Edits to a minibinder against the immunity protein Imm1

The target was Imm1 from Actinomycetes: MITLAGDERHGSKTRDWEIENPGLERIARSIADLDGQRLTEISVTEDEPFRYLSIAGGPDLYLVTGESADGEILQLRDPEAGSEQVQLVCGGQMGVFERSALVTQAQAIDAVSDFLSGFPEGFGDAWSVE

The starting binder was: RVEIERVRVFDEDGREVEAEVLRARILEIDGNVIVSVRVRAEGRVLLAVFFKPRDEPSPFLPRRVRGKTVAVRLR

Predicted complex (target, then binder):
């Protein structure tokens, strides 16, 4: 079972939500809804085996991290991006990241597609896997 | 250089509960601390994550800590 979960922030209060067994289209809409203010993070989680992706930030750039079923720490990168620093609100907390640590919406959606398929060709070169 | 010292779990009323912490991990990206915590709990819970420096002295200066709180309901 796959769970899609996210935050919904109203001032200092947060109302988390979750949906069981979402399709890619539903997850893609949730990524598109991230605005770095009211909605700042979603996660896509499988419990058995435990693995997940987190997609945080928005509205234009996203931090994509996760864990593989083997316990590897995952980070999707964009090494062709510039070197500027970007402020991003992830899970309601502001961080400063190099642009190469962040990805576009299309890249985030592709990452979720690969996750849902179980990474059939392994991790591509854009992933840092530890 | 940051390690998780302890995770405390609270119910929606703010009362601390005894919950099984199944996994707690840290990832540092550009000086931001990303925390993943998996807990076994009934209903929604709030997590407070406490950090410590490594056992040895570190040149790492305190920065704004970023964490993700994940509530996992069993079923």

All structures and outcomes below came from computational predictions of the interface, not from measurements.

1. The first design combined the binder edits D30->S, R38->E and F51->H. Loop residue D30 had touched target F97 and E98, R38 had met target D47 and F50, and F51 had lacked a steady partner. Introducing these edits gave a large improvement in predicted binding, and the design became the incumbent. The binder shifted, with H51 packing against target C90 and Q93 and E38 staying on target F50. S30 kept a hydrogen bond to the backbone of target E98 without placing a negative charge beside it. Reduced repulsion and new packing may both have helped, but no edit was tested alone.

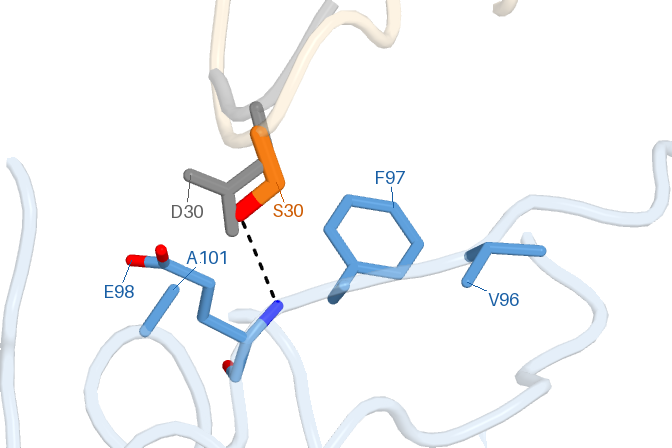
D30->S beside target F97 and E98, with the old side chain gray, the new one orange and target residues blue. In every panel, a dashed line is a polar contact in that particular model; the text goes by what most predictions agree on, which may be fewer bonds.

2. The edits R54->W and R63->I replaced a loop arginine that grazed target M94 and V96 and a strand arginine that formed a salt bridge with target E41. The variant's predicted affinity was lower than the incumbent's. Neither new side chain found a steady contact, and the lost salt bridge was the likelier cost.

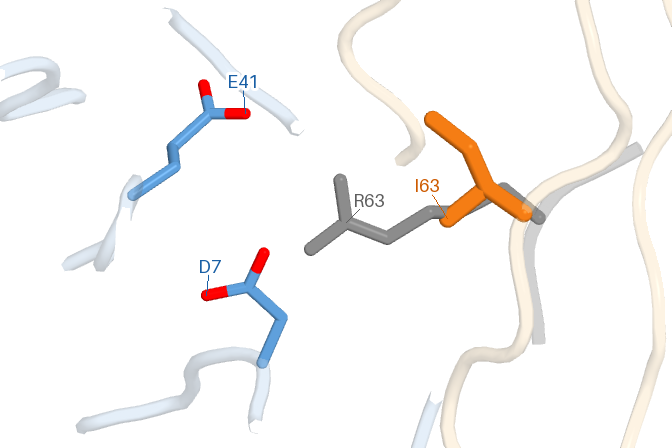
R63->I near target D7 and E41.

3. Next came R25->S and L47->K. R25, in strand 2, had engaged target E67, I73 and the G71 backbone, while L47, in strand 4, had rested on target F50 and Y52. Following these edits, the modelled complex showed greatly impaired binding. S25 made only a hydrogen bond to target E67, probably being too short to reach further. A new salt bridge from K47 to target D47 evidently did not compensate.

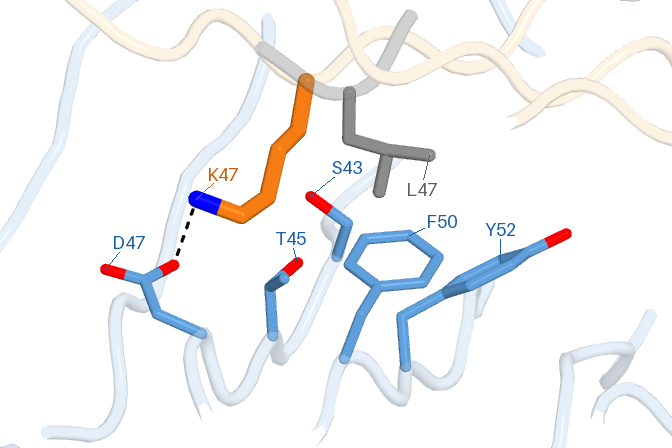
L47->K among target T45, D47, F50 and Y52.

4. H51->S shortened the side chain lying against target C90 and Q93, and R54->W again changed the loop near target M94 and V96. The computed call was no real difference, so the incumbent stayed. S51 only brushed the target and W54 had no steady partner, but binder L61 gained contacts with target G92 and Q93, perhaps offsetting the loss.

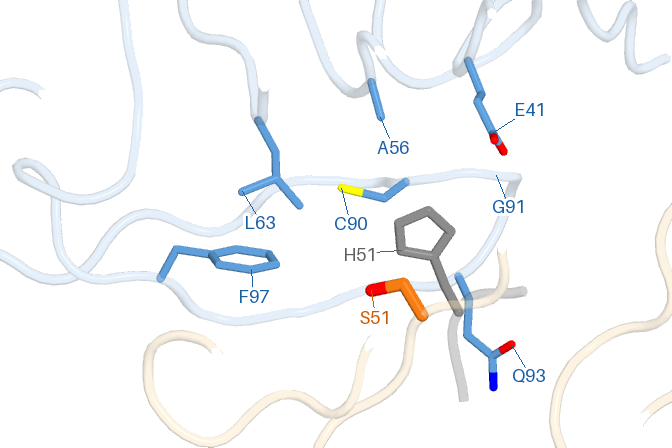
H51->S beside target C90, Q93 and F97.

5. R25->I and L47->Y revisited the arginine paired with target E67 and the leucine on target F50 and Y52. Introducing them brought a decline in predicted binding. I25 packed against target E67 and I73, but its hydrocarbon side chain could supply neither a salt bridge nor a hydrogen bond. Y47 touched target T45 and F50 rather than Y52. Either loss could have accounted for the result.

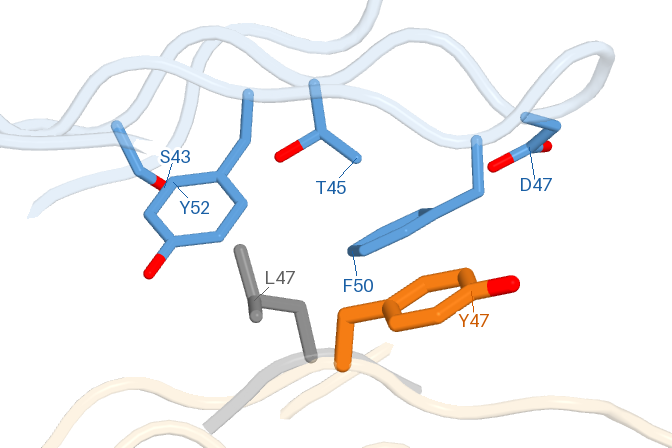
L47->Y among target T45, F50 and Y52.

6. L27->A was paired with R64->W. L27, in strand 2, had covered target T65 and I73, and R64, in strand 5, had formed a salt bridge with target D16. Modelled affinity appeared far lower than the incumbent's. A27 scarcely reached target I73, while W64 lay against target R15 and D16 without pairing charges. The design probably paid for lost packing, lost attraction or both.

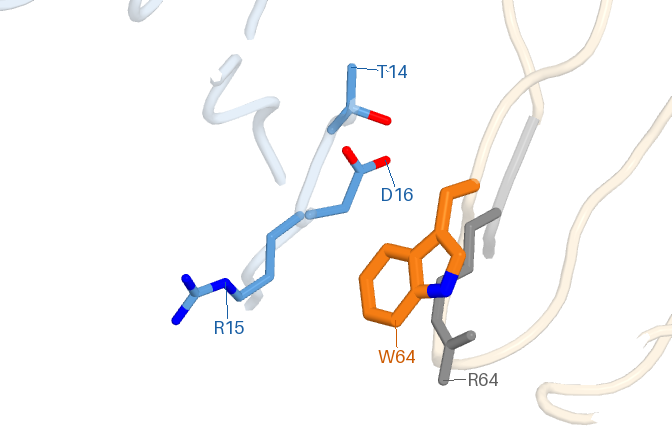
R64->W beside target T14, R15 and D16.

7. L27->H and H51->Y changed the leucine on target T65 and I73 and the histidine on target C90 and Q93. Following these edits, predicted binding was severely impaired, and the binder could not be placed reliably. A polar ring at 27 or a larger ring at 51 may have fitted poorly, but there were no dependable contacts to check.

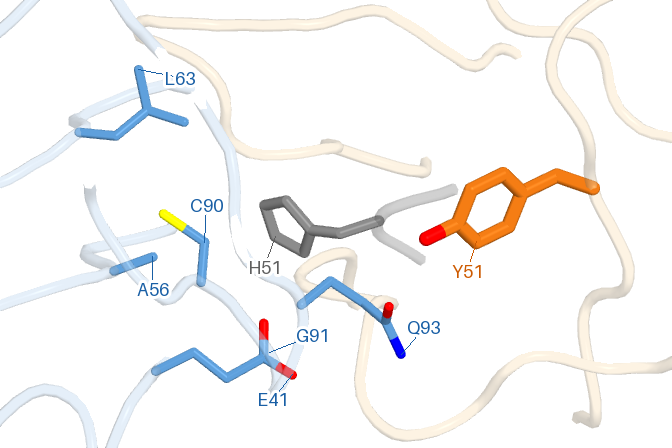
H51->Y, laid onto the earlier design's pose, near target E41, C90 and Q93.

8. S36->T added a methyl group to a strand 3 serine hydrogen-bonded to target Y52, while H51->F restored the original residue at the position facing target C90 and Q93. The computed call was far worse. No trustworthy pose emerged, leaving the cause uncertain. The starting binder had docked with F51, so phenylalanine did not rule out a complex in every setting.

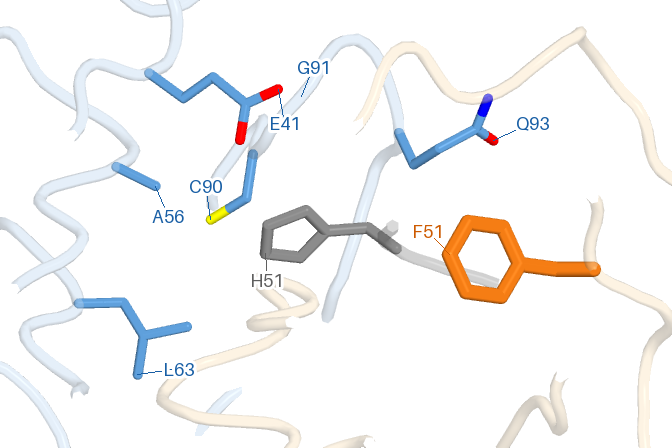
H51->F, overlaid on the earlier design's pose, near target E41, C90 and Q93.

9. I29->S and P53->L altered a strand 2 isoleucine nestled against target L63, Q75 and F97 and a strand 4 proline touching target Q93. Introducing them produced a steep decline in predicted binding. S29 hydrogen-bonded to target Q75, and L53 reached target G95 and V96. These gains probably could not replace isoleucine's cover of the hydrophobic target residues L63 and F97.

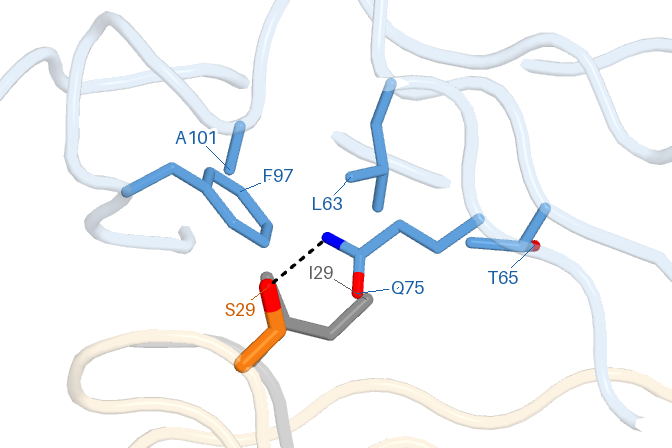
I29->S among target L63, Q75 and F97.

10. S36->P, E38->K and P53->T changed residues that contacted target Y52, F50 and Q93, respectively. The variant's expected affinity was far below the incumbent's. K38 formed a salt bridge with target D47, but the binder shifted, T53 had no steady partner, and binder L47 left target F50 and Y52. P36 still touched target Y52 but, lacking both a hydroxyl and a backbone NH, gave up the hydrogen bond and may have distorted its strand.

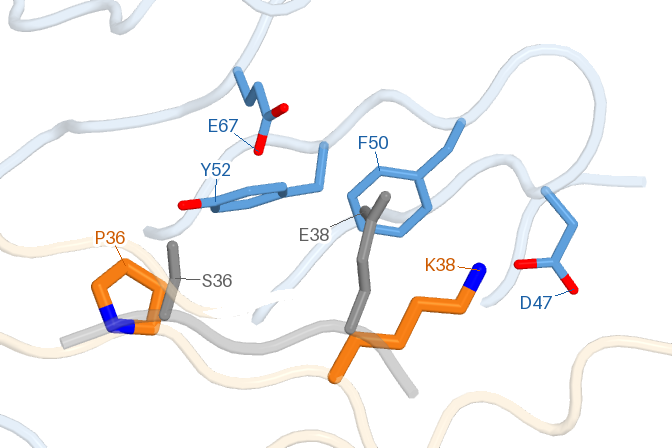
E38->K and S36->P near target D47, F50, Y52 and E67.

11. L47->P and R63->N replaced the leucine on target F50 and Y52 and the arginine paired with target E41. Following these edits, the modelled complex showed much weaker binding. P47 touched target T45 and F50, and N63 made no lasting contact. Proline within a strand and a missing salt bridge were both plausible causes.

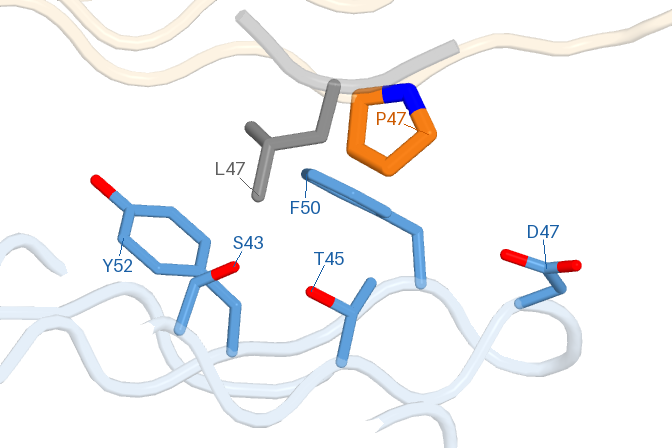
L47->P among target T45, F50 and Y52.

12. N32->Y came with R66->K. N32, in strand 3, had hydrogen-bonded to the backbone of target V96 and touched target F97, while loop residue R66 had linked target T3, E18 and D47. The computed call was far worse, with no dependable placement of the binder. Tyrosine may have been too bulky, or lysine unable to bridge several partners as arginine had, but both explanations remained conjecture.

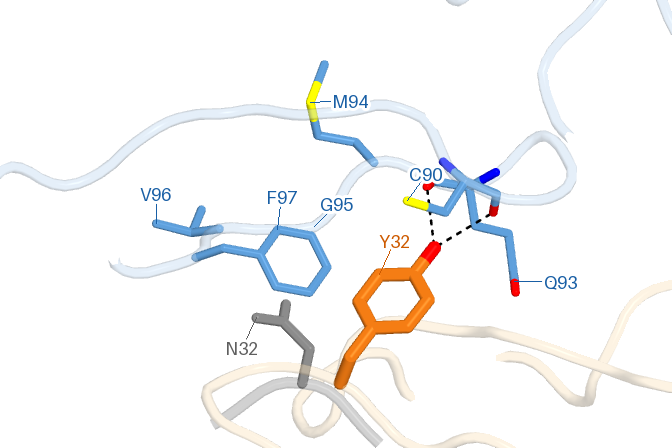
N32->Y beside target G95, V96 and F97.

13. S30->I and H51->S changed the loop serine against target F97 and the E98 backbone, and the histidine against target C90 and Q93. Introducing them gave a large drop in predicted binding and no reliable pose. Because S51 had been tolerated in design 4, suspicion fell on I30, which put a branched, nonpolar group where aspartate and serine had both hydrogen-bonded.

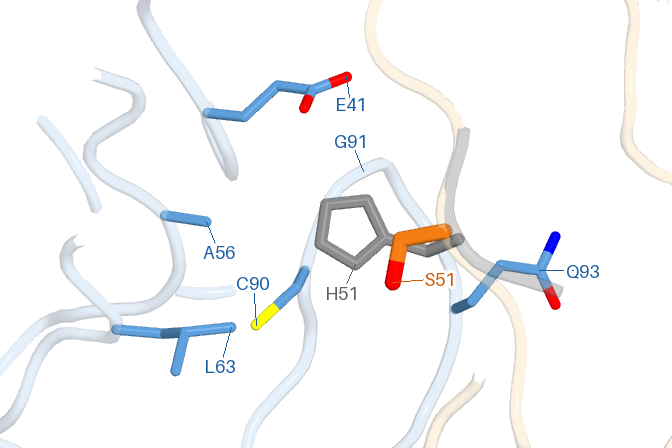
H51->S, laid onto the earlier design's pose, near target E41, C90 and Q93.

14. V7->I, P53->R and V65->A edited three strands, where only P53 had held a steady contact, with target Q93. Predicted affinity seemed about the same as the incumbent's, and the edits were not kept. I7 had no steady partner, R53 skimmed target M94, G95 and V96, and A65 grazed target E18. Such marginal contacts were consistent with little change.

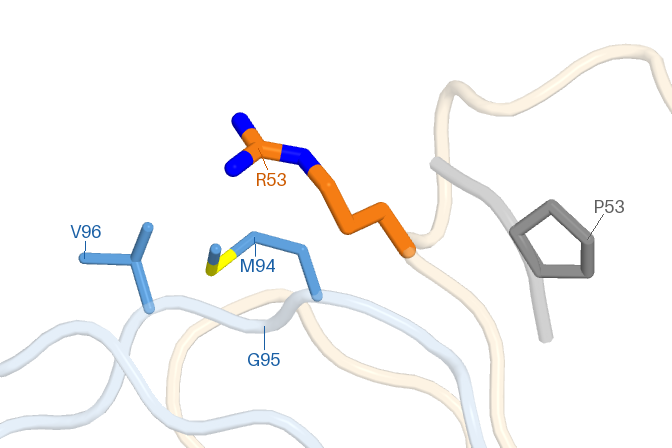
P53->R near target M94, G95 and V96, with the old binder laid onto the new pose.

15. H51->V and R64->P replaced the histidine on target C90 and Q93 and the arginine paired with target D16. Following these edits, computed binding was greatly impaired. The binder moved, and neither new residue held on to the target. Proline removed a salt bridge and may also have disturbed strand 5, although valine's share could not be separated.

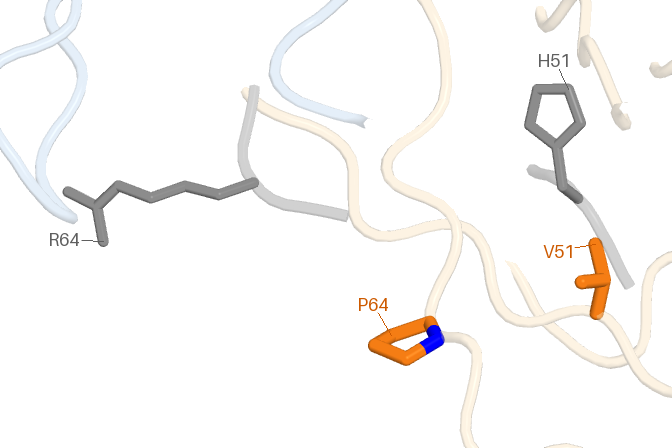
H51->V and R64->P, with the old binder laid onto the new pose and no target residue near enough to draw.

16. P53->R, at the proline touching target Q93, returned with A71->T, at a strand 6 position lacking steady target contact. The computed call was better, and this design became the incumbent. R53 again only skimmed target M94, G95 and V96, and T71 found no partner. Elsewhere, binder R25, S36 and H51 gained packing against target E67, Y52 and E41, respectively, while some other contacts lapsed. The benefit may have been indirect, since the edited residues' own contacts did not explain it.

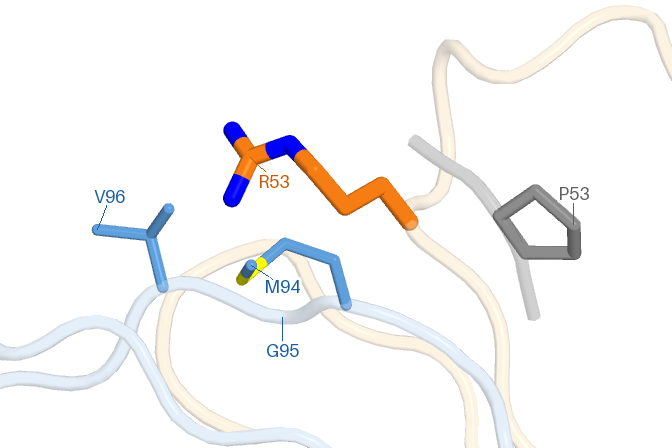
P53->R beside target M94, G95 and V96, with the old binder overlaid on the new pose.

17. E38->R, V49->D and R63->G came together. E38 had rested on target F50, V49 in strand 4 had touched target E41 and Y52, and R63 had formed salt bridges with target D7 and E41. Introducing the edits brought a sharp decline in predicted binding. R38 stayed on target F50, G63 lost contact, and D49 hydrogen-bonded to target S54 but sat close to target E41. Removing a positive charge and adding a negative one probably suited this acidic patch poorly.

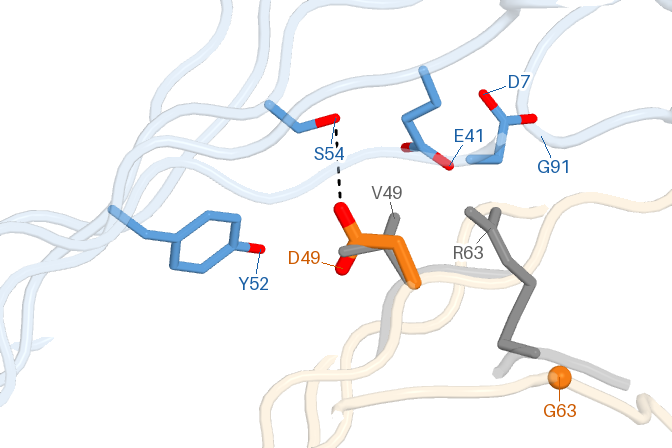
V49->D and R63->G near target D7, E41, Y52 and S54.

18. The next edits were N32->K, K52->H and L61->W. N32 had engaged target V96 and F97, K52 had brushed target Q93, and loop residue L61 had lain on target G92 and Q93. Modelled affinity appeared far lower than the incumbent's, and the pose was too uncertain to give contacts. As in design 12, losing asparagine's hydrogen bond to the target backbone was one possible cause, and crowding by tryptophan was another here.

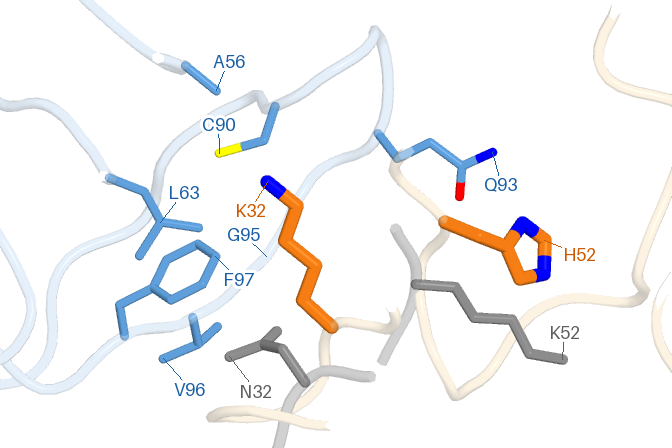
N32->K and K52->H near target Q93, V96 and F97.

19. E18->D shortened a binder loop residue with no steady target contact, and V65->A trimmed a strand 5 residue that grazed target D16. Following these edits, the modelled complex showed improved binding, and both were kept. Binder D18 still had no partner, and A65 still only grazed target D16. Binder R63 gained packing on target G91 and no longer sat near the like charge of target R9. That adjustment may have helped, but the edited positions offered no direct explanation.

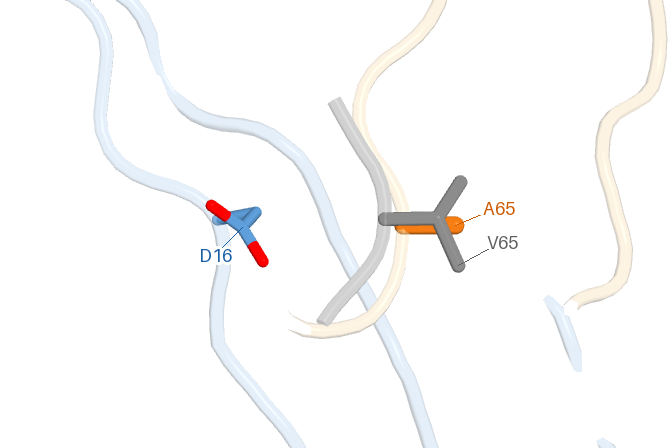
V65->A beside target D16.

Design 19 was the best overall and was predicted to bind far better than the start. It carried E18->D, D30->S, R38->E, F51->H, P53->R, V65->A and A71->T: RVEIERVRVFDEDGREVDAEVLRARILEISGNVIVSVEVRAEGRVLLAVFHKRRDEPSPFLPRRARGKTVTVRLR

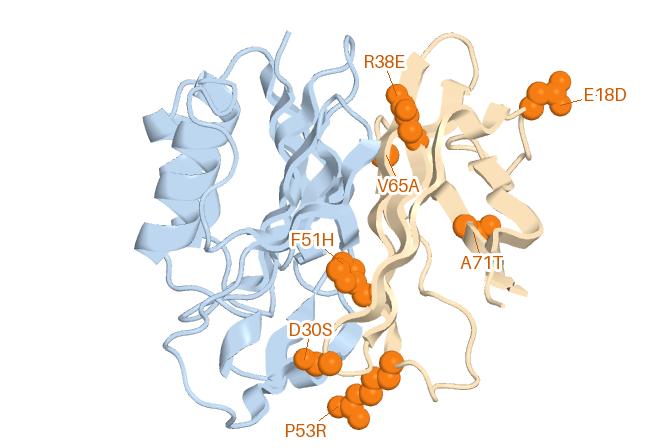
The final complex, with the target pale blue, the binder pale orange and side chains that differ from the start as orange spheres.

The predictions favored a binder that met Imm1's acidic residues with arginines: R23 and R25 at target E67, R63 at target E41, R64 at target D16, and R66 at target E18 and D47. They also favored aliphatic packing, with L27 on target I73, I29 on target F97, and L47 and V49 on target Y52. Compact polar residues supplied hydrogen bonds, from S30 and N32 to the target backbone at E98 and V96, and from S36 to target Y52. Histidine at 51 fitted beside target C90 and Q93, although serine was tolerated in one design.

Because edits always came in groups, these preferences remained inferences. The predictions disfavored designs that put new prolines into interface strands, shrank the hydrophobic contacts, enlarged residues 30 or 32, replaced the arginines at 25, 63, 64 or 66, or placed an acid beside target E41. New salt bridges to target D47 did not rescue designs that gave up established packing and hydrogen bonds.